The surface our binder covers is a patch of beta strands and the loops beside them, where small side chains and exposed backbone lie among scattered charges. It belongs to the hypervirulence associated protein TUDOR domain-containing protein from Gammaproteobacteria, and our sequence may be just one domain of it.

Target: MRDRVRLNPGEELKLEGSRTKGPLGETEIDTYSVINKAGEVVGSVVHSDHTAIKGFKRTQTLVQKDAEGSVLVDKRW

Starting binder, a nanobody: QVQLVESGGGLVQAGGTLKLSCAASGSTLNFDIIAWYRQAPGKQRELVASIIDGEITAYADSVKGRFTISKDNAENTLYLRMNSLKPEDTAVYYCKARLRSDGIDADYWGQGTQVTVSS

Predicted complex (target, then binder):
């Protein structure tokens, strides 16, 4: 998923939380802060990863926002 | 429909502390973003602090280390604790929330609360 995140030079992702949804934990949701080289939070990334119980089809989503909530990246694959 | 009401502003001497509150009604604080903005006389409104995706906090450089944003989900209330206040912090402070639903963004603003910091 990192290949789909828009990072300026020196920015990194910091995992802030991870949770699962569904009775079998079939959806994993990870939330990251975007940290600049000064250690300041400048945005967020939310990544979801769903595996269908039947057929095991995998679907991922990624939403990246800046500090004002403007969507920078919104991808599904 | 969501309504936001700010409180806790007032007059304070430099170096002082204030705690602003923003009460949300008609919904919970499950917005995509909840934020404090401020607007000083003759200036454009600027972001002060935000909670993004319900848990990620961000701050303007001018307030980092002095201001703290937090929320109380049980009371549907957003807070801004302002320490070490400076005359430059004098402004009307606004609470904002954004909900994205079905590709439609909805922004909600409070009426604002005045903060005045005397030297």
């Amino acid at each position: 998923m990192r290949d789909r995140v828009r990072l300026n030079p020196g920015e990194e992702l910091k995992l802030e939380g991870s949770r699962t949804k569904g009775p079998l934990g079939e959806t994993e949701i990870d939330t990251y802060s975007v940290i600049n080289k000064a250690g300041e939070v400048v945005g967020s990334v939310v990544h979801s990863d769903h595996t269908a119980i039947k057929g095991f089809k995998r679907t991922q989503t990624l939403v990246q926002k800046d500090a004002e909530g403007s969507v920078l990246v919104d991808k599904r694959w | 429909q969501v309504q936001l009401v700010e409180s806790g502003g007032g007059l304070v001497q430099a170096g002082g502390t204030l705690k602003l509150s923003c009460a949300a009604s008609g919904s919970t604080l499950n917005f995509d973003i909840i934020a404090w903005y401020r607007q000083a006389p003759g200036k454009q409104r600027e972001l002060v602090a935000s909670i993004i995706d319900g848990e990620i906090t961000a701050y303007a450089d001018s307030v980092k280390g002095r201001f703290t944003i937090s929320k109380d989900n049980a009371e549907n209330t957003l807070y801004l604790r302002m320490n070490s206040l400076k005359p430059e912090d004098t402004a009307v402070y606004y609470c904002k929330a954004r909900l994205r639903s079905d590709g439609i963004d909805a922004d909600y603003w409070g009426q604002g609360t005045q903060v005045t910091v005397s030297s």

Numbering runs sequentially along each chain, without an antibody scheme. Structures and outcomes are computed, not measured: each effect reflects how a predicted interface scores.

At the start, the binder's CDR2 loop lies across the strands, and its framework meets the adjoining loops. Binder Asp32 and Asp53 form salt bridges with target Lys65, while Arg100 in CDR3 pairs with target Asp74. In each round, a script edits the best binder so far, which we call the template.

## Round 1: Ile52Leu, Gly54Trp

With Ile52Leu and Gly54Trp in CDR2, the design scores above the starting binder and becomes the template. Leu52 keeps target Gly43, Ser44 and Ala67 but lets go of Lys65. Where glycine has no lasting contact, Trp54 rests against target Glu16, Gly17 and Thr31 and hydrogen-bonds to the Glu16 backbone. That added surface may help, though we cannot separate the two edits.

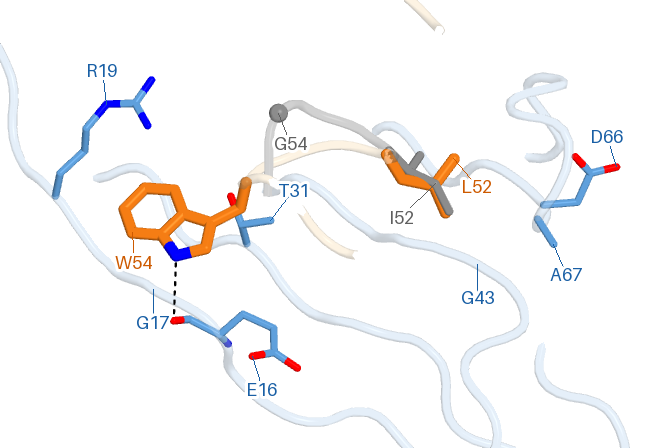
Ile52Leu and Gly54Trp, with old side chains in gray, new ones in orange, and target residues including Glu16, Thr31 and Ala67 in blue. Dashes in these pictures mark polar contacts in a single prediction; some don't hold up in repeat predictions, and the text doesn't count them.

## Round 2: Ile56Leu

Ile56Leu, also in CDR2, is predicted to bind worse, so isoleucine stays. Leucine still meets target Glu16 and Ser33, but both it and binder Ala58 lose target Val41. Losing this hydrophobic contact may outweigh a new salt bridge between binder Lys64 and target Glu40.

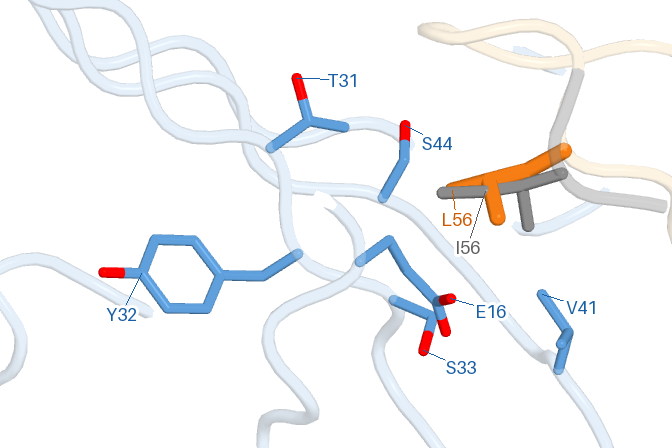
Ile56Leu beside target Glu16, Ser33 and Val41.

## Round 3: Asp53Asn, Trp54Asn, Ile56Tyr

Together, Asp53Asn, Trp54Asn and Ile56Tyr score far below the template and are dropped. The binder can no longer be placed reliably. These edits remove a charge facing target Lys65, take the large ring off Gly17 and add bulk near Ser33; any could be responsible.

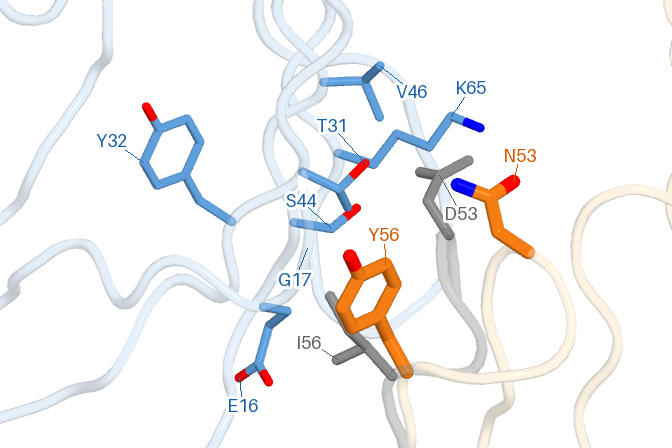
Ile56Tyr and Asp53Asn, laid onto the template's pose, near target Glu16, Ser44 and Lys65.

## Round 4: Ile33Thr

In CDR1, Ile33Thr is predicted to bind better, and we carry it forward. Threonine keeps target Gly69 and gives up Lys65. Elsewhere, binder Ile56 gains target Thr31 and Ser44, and binder Arg100 gains target Val71, although Trp54 leaves target Glu16 and Gly17. Perhaps the smaller side chain lets the interface settle differently.

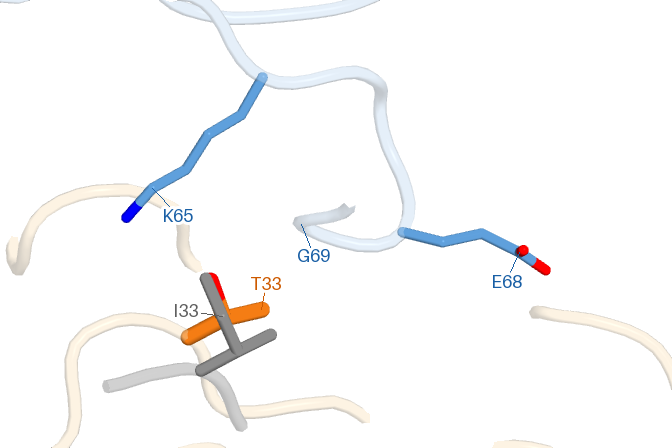
Ile33Thr with target Lys65, Glu68 and Gly69.

## Round 5: Thr33Tyr, Ser50Phe, Arg100Gly

The combination of Thr33Tyr, Ser50Phe and Arg100Gly scores far below the template, which stands. No dependable complex emerges. Two aromatic rings may crowd the target loop around Ala67 and Gly69, and glycine cannot form the salt bridge to target Asp74.

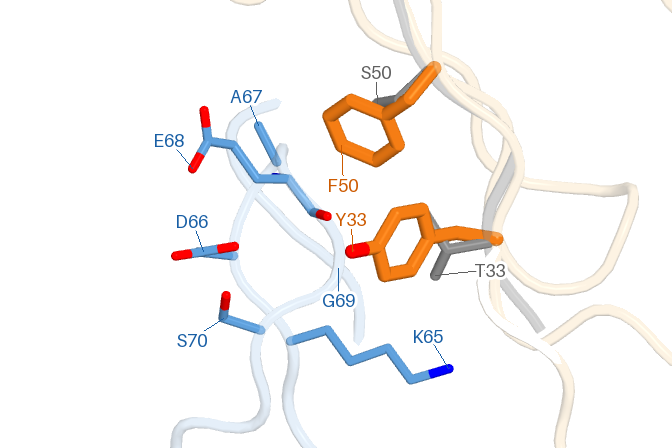
Thr33Tyr and Ser50Phe, overlaid on the template's pose, by target Ala67, Glu68 and Gly69.

## Round 6: Arg98Phe

Arg98Phe, in CDR3, is predicted to bind far worse and is discarded. Arginine hydrogen-bonds to the backbone of target Gly69, whereas phenylalanine finds no stable partner. Packing is also lost between binder Tyr37 and target Glu68, and between binder Arg100 and target Val71, suggesting a disturbance beyond that bond.

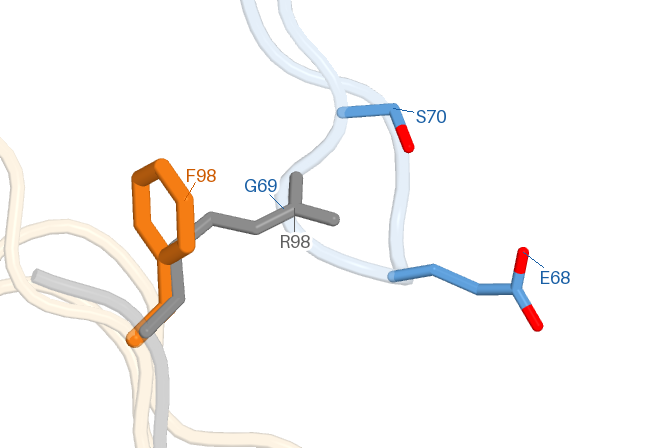
Arg98Phe near target Glu68, Gly69 and Ser70.

## Round 7: Arg98Gln

Arg98Gln scores far below the template, so arginine remains. Glutamine could in principle donate a hydrogen bond to target Gly69, yet the binder's placement becomes uncertain. Polarity alone appears insufficient here.

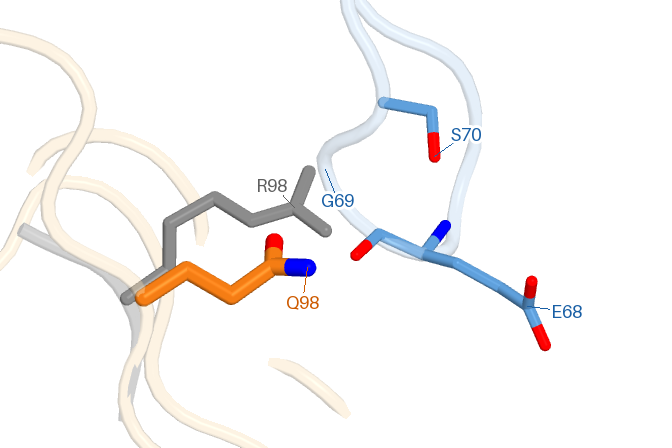
Arg98Gln, set onto the template's pose, near target Glu68, Gly69 and Ser70.

## Round 8: Ser50Tyr, Leu52Trp, Glu55Gly

A design carrying Ser50Tyr, Leu52Trp and Glu55Gly is predicted to bind far worse, and we leave it behind. Its docking is unreliable. Large rings may not fit where binder Ser50 and Leu52 meet target Ala67, and glycine removes the side chain that hydrogen-bonds to target Thr31.

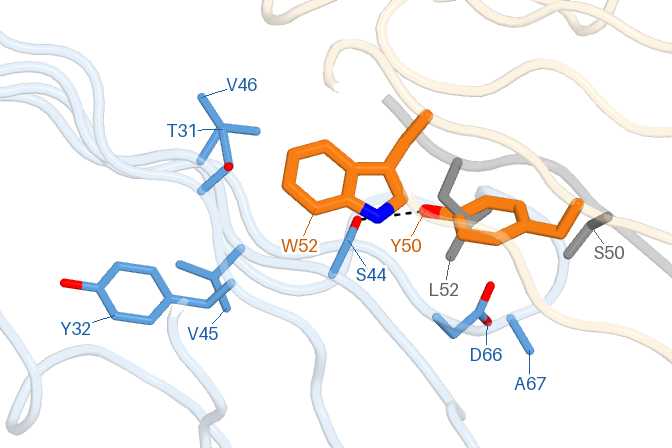
Leu52Trp and Ser50Tyr with target Ser44, Val46 and Ala67.

## Round 9: Thr57Val

Thr57Val scores about level with the template and is not adopted. Both versions of this CDR2 residue only graze target Val41. Valine has nearly the shape of threonine, so the hydroxyl seems dispensable.

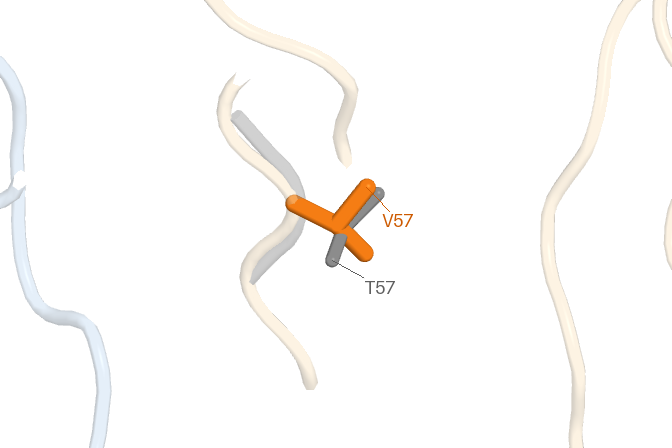
Thr57Val, with no target residue close enough to draw.

## Round 10: Ser50Gly

On its own, Ser50Gly scores far below the template, and we keep serine. The complex loses its well-defined arrangement. Serine hydrogen-bonds to the backbone of target Ala67, and glycine both lacks the hydroxyl and loosens the chain. A small hydrogen-bond donor probably suits this spot.

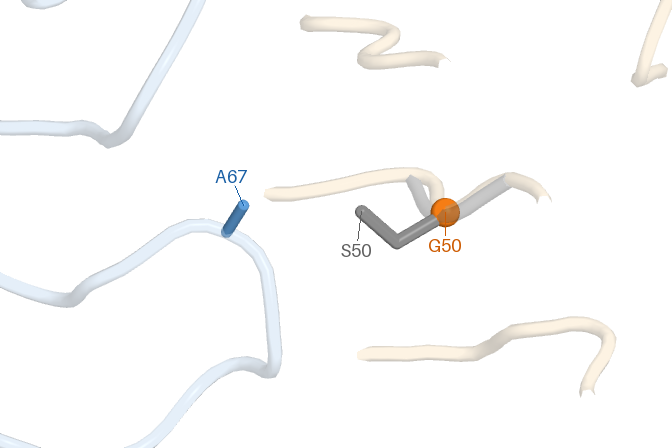
Ser50Gly, laid onto the template's pose, beside target Ala67.

## Round 11: Thr33Leu

Predicted binding is far worse with Thr33Leu, so threonine stays. Leucine loses target Gly69, and the salt bridge from binder Asp32 to target Lys65 disappears. Binder Ile56 also leaves target Thr31 and Ser44, and extra packing by Trp54 does not compensate. Position 33 may prefer branching close to the backbone, which threonine and isoleucine share.

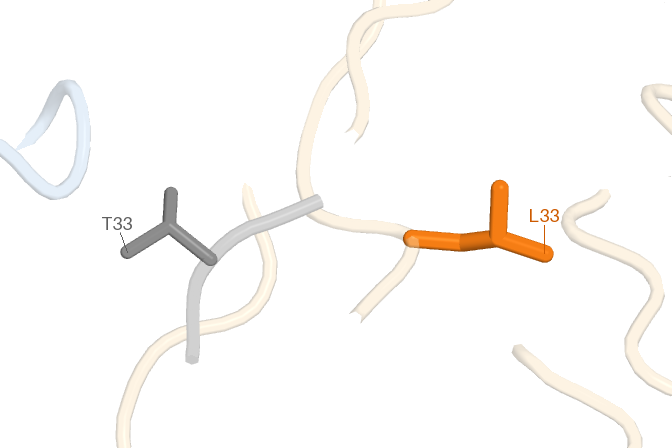
Thr33Leu, with the old binder laid onto the new pose and no target residue near enough to draw.

## Round 12: Asp53Gly

Asp53Gly scores below the template and is set aside. Aspartate pairs with target Lys65, hydrogen-bonds to Ser44 and lies against Val46; glycine does none of this. A new backbone hydrogen bond between binder Asp32 and target Lys65 apparently cannot make up the difference.

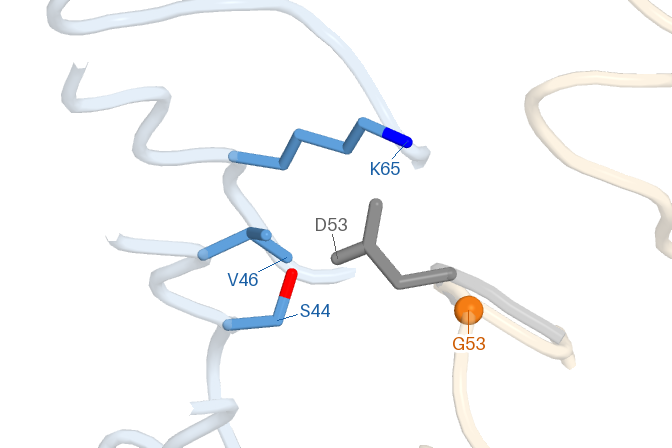
Asp53Gly facing target Ser44, Val46 and Lys65.

## Round 13: Thr57Leu

Thr57Leu is predicted to bind far worse, leaving the template unchanged. Either residue merely brushes target Val41, so the contacts do not explain the result. Since valine is tolerated, branching at the beta carbon may support the local backbone shape.

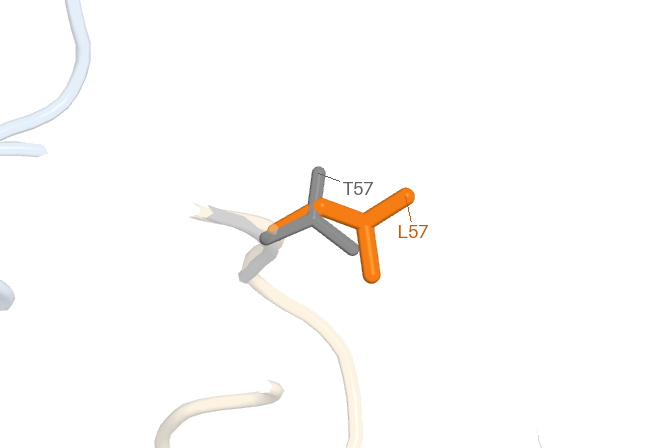
Thr57Leu, with no target residue within drawing range.

## Round 14: Ile56Leu

Ile56Leu returns, now alongside binder Thr33, and scores above the template, replacing it. Leucine keeps target Glu16 and Ser33 and trades Thr31 and Ser44 for Val41. Binder Trp54 regains its hydrogen bond to the backbone of target Glu16. The same edit loses Val41 in round 2, so its value seems to depend on how the rest of the binder sits.

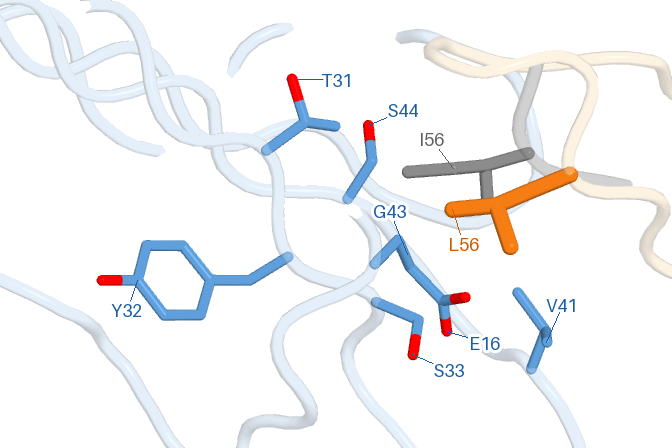
Ile56Leu among target Glu16, Ser33, Val41 and Ser44.

## Round 15: Glu55Asp, Ala58Pro, Asp105Ser

With Glu55Asp, Ala58Pro and Asp105Ser, the design is predicted to bind better, and all three enter the template. Positions 55 and 105 have no lasting target contact before or after. Proline, like alanine, touches target Val41 and Ala67. Binder Leu52 and Leu56 gain target Ser44, and Arg100 recovers target Val71. Proline may stiffen CDR2 helpfully, but no edit can be credited alone.

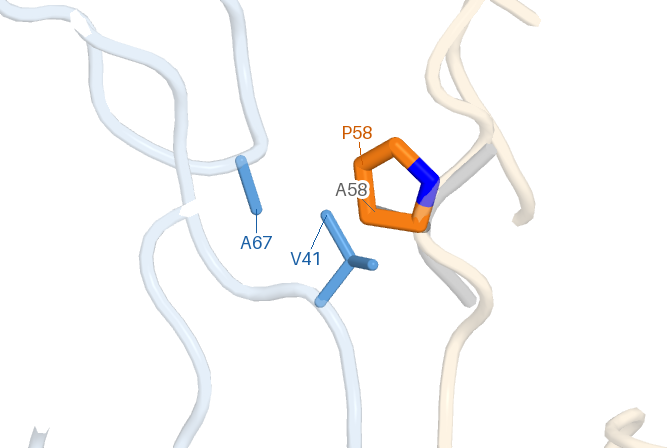
Ala58Pro beside target Val41 and Ala67.

## Round 16: Leu29Phe, Asn30Ile

The CDR1 pair Leu29Phe and Asn30Ile scores below the template and is not retained. Neither position engages the target steadily in either design, so the contacts offer no explanation.

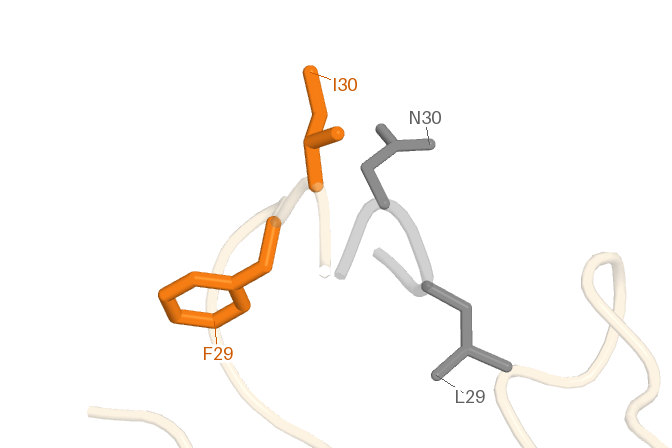
Leu29Phe and Asn30Ile, with the old binder overlaid on the new pose and no target residue close enough to show.

## Round 17: Trp54Gly, Leu56Ile, Arg98Asp

Combining Trp54Gly, Leu56Ile and Arg98Asp gives far worse predicted binding, and the template holds. No trustworthy placement is found. Removing the ring from target Glu16 and Gly17 could hurt, as could altered packing at Val41 or a negative charge near Glu68.

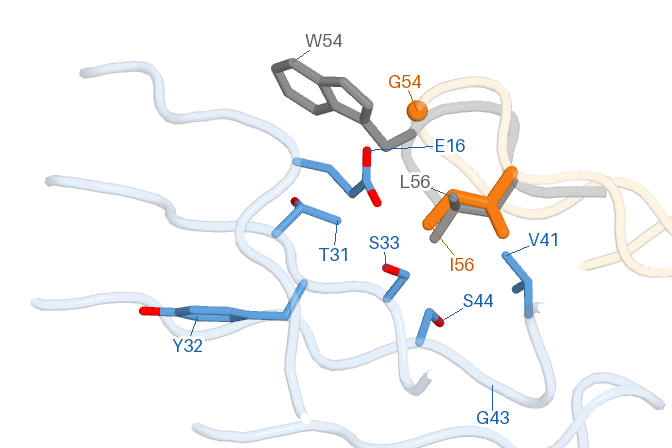
Leu56Ile and Trp54Gly, placed onto the template's pose, near target Glu16, Thr31 and Val41.

## Round 18: Asp107Ser

Asp107Ser, in CDR3, scores far below the template, so aspartate is kept. The binder's position becomes uncertain, although Asp107 has no regular target contact to lose. It might support the shape of CDR3, but the contacts cannot tell us.

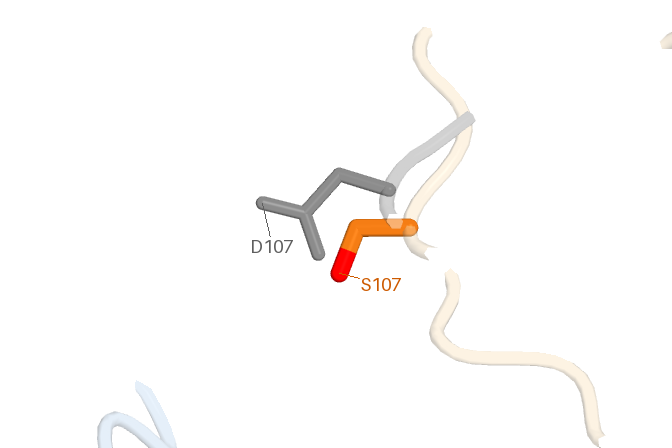
Asp107Ser, laid onto the template's pose, with no target residue near enough to show.

## Round 19: Leu29Phe, Arg98Thr

Leu29Phe with Arg98Thr leaves predicted binding about unchanged, and neither is adopted. Position 29 still has no steady target partner. Thr98 loses the hydrogen bond to target Gly69 and Leu56 loses target Ser44, while binder Thr33 gains target Lys65. The Gly69 bond therefore seems dispensable, at least in this pairing.

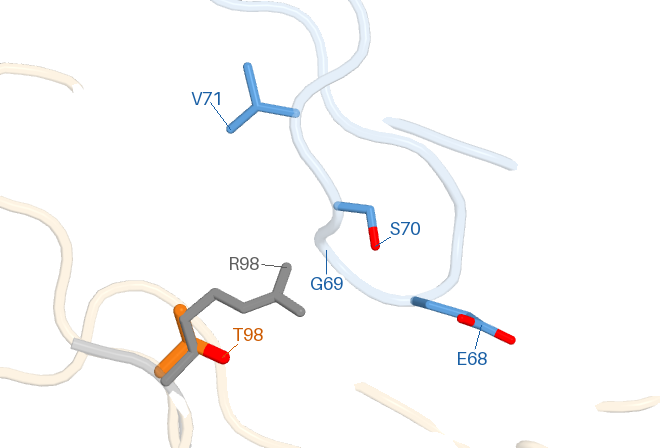
Arg98Thr near target Glu68, Gly69, Ser70 and Val71.

## What this target wants

The best design comes from round 15. It carries Ile33Thr, Ile52Leu, Gly54Trp, Glu55Asp, Ile56Leu, Ala58Pro and Asp105Ser, scores far above the start, and has a confidently predicted interface.

Final binder: QVQLVESGGGLVQAGGTLKLSCAASGSTLNFDTIAWYRQAPGKQRELVASILDWDLTPYADSVKGRFTISKDNAENTLYLRMNSLKPEDTAVYYCKARLRSDGISADYWGQGTQVTVSS

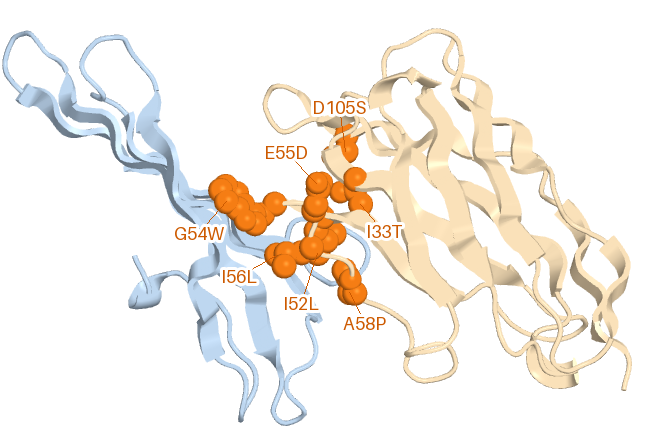
The whole final complex, with the target in pale blue, the binder in pale orange and side chains that differ from the start as orange spheres.

The predictions favor a CDR2 that fits closely across the strands. That means a small hydrogen-bond donor at binder position 50 for the backbone of target Ala67, and an acid at 53 for target Lys65 and Ser44. Aliphatic side chains at 52 and 56 cover the area around target Ser44 and Val41. Tryptophan at 54 and proline at 58 fit too, although each arrives with other edits.

Around this core, the favored binder has a compact, beta-branched residue at 33 against target Gly69, and salt bridges from Asp32 and Arg100 to target Lys65 and Asp74. Its framework Tyr37 and Leu47 hold target Glu68.

The predictions argue against glycine at binder positions 50 or 53, leucine at 33 or 57, and phenylalanine or glutamine at 98. Aromatic rings at 33, 50, 52 and 56 look risky, though they appear only in combinations. Finally, they favor keeping binder Asp107 and a threonine-like shape at 57, even though these make little or no contact with the target.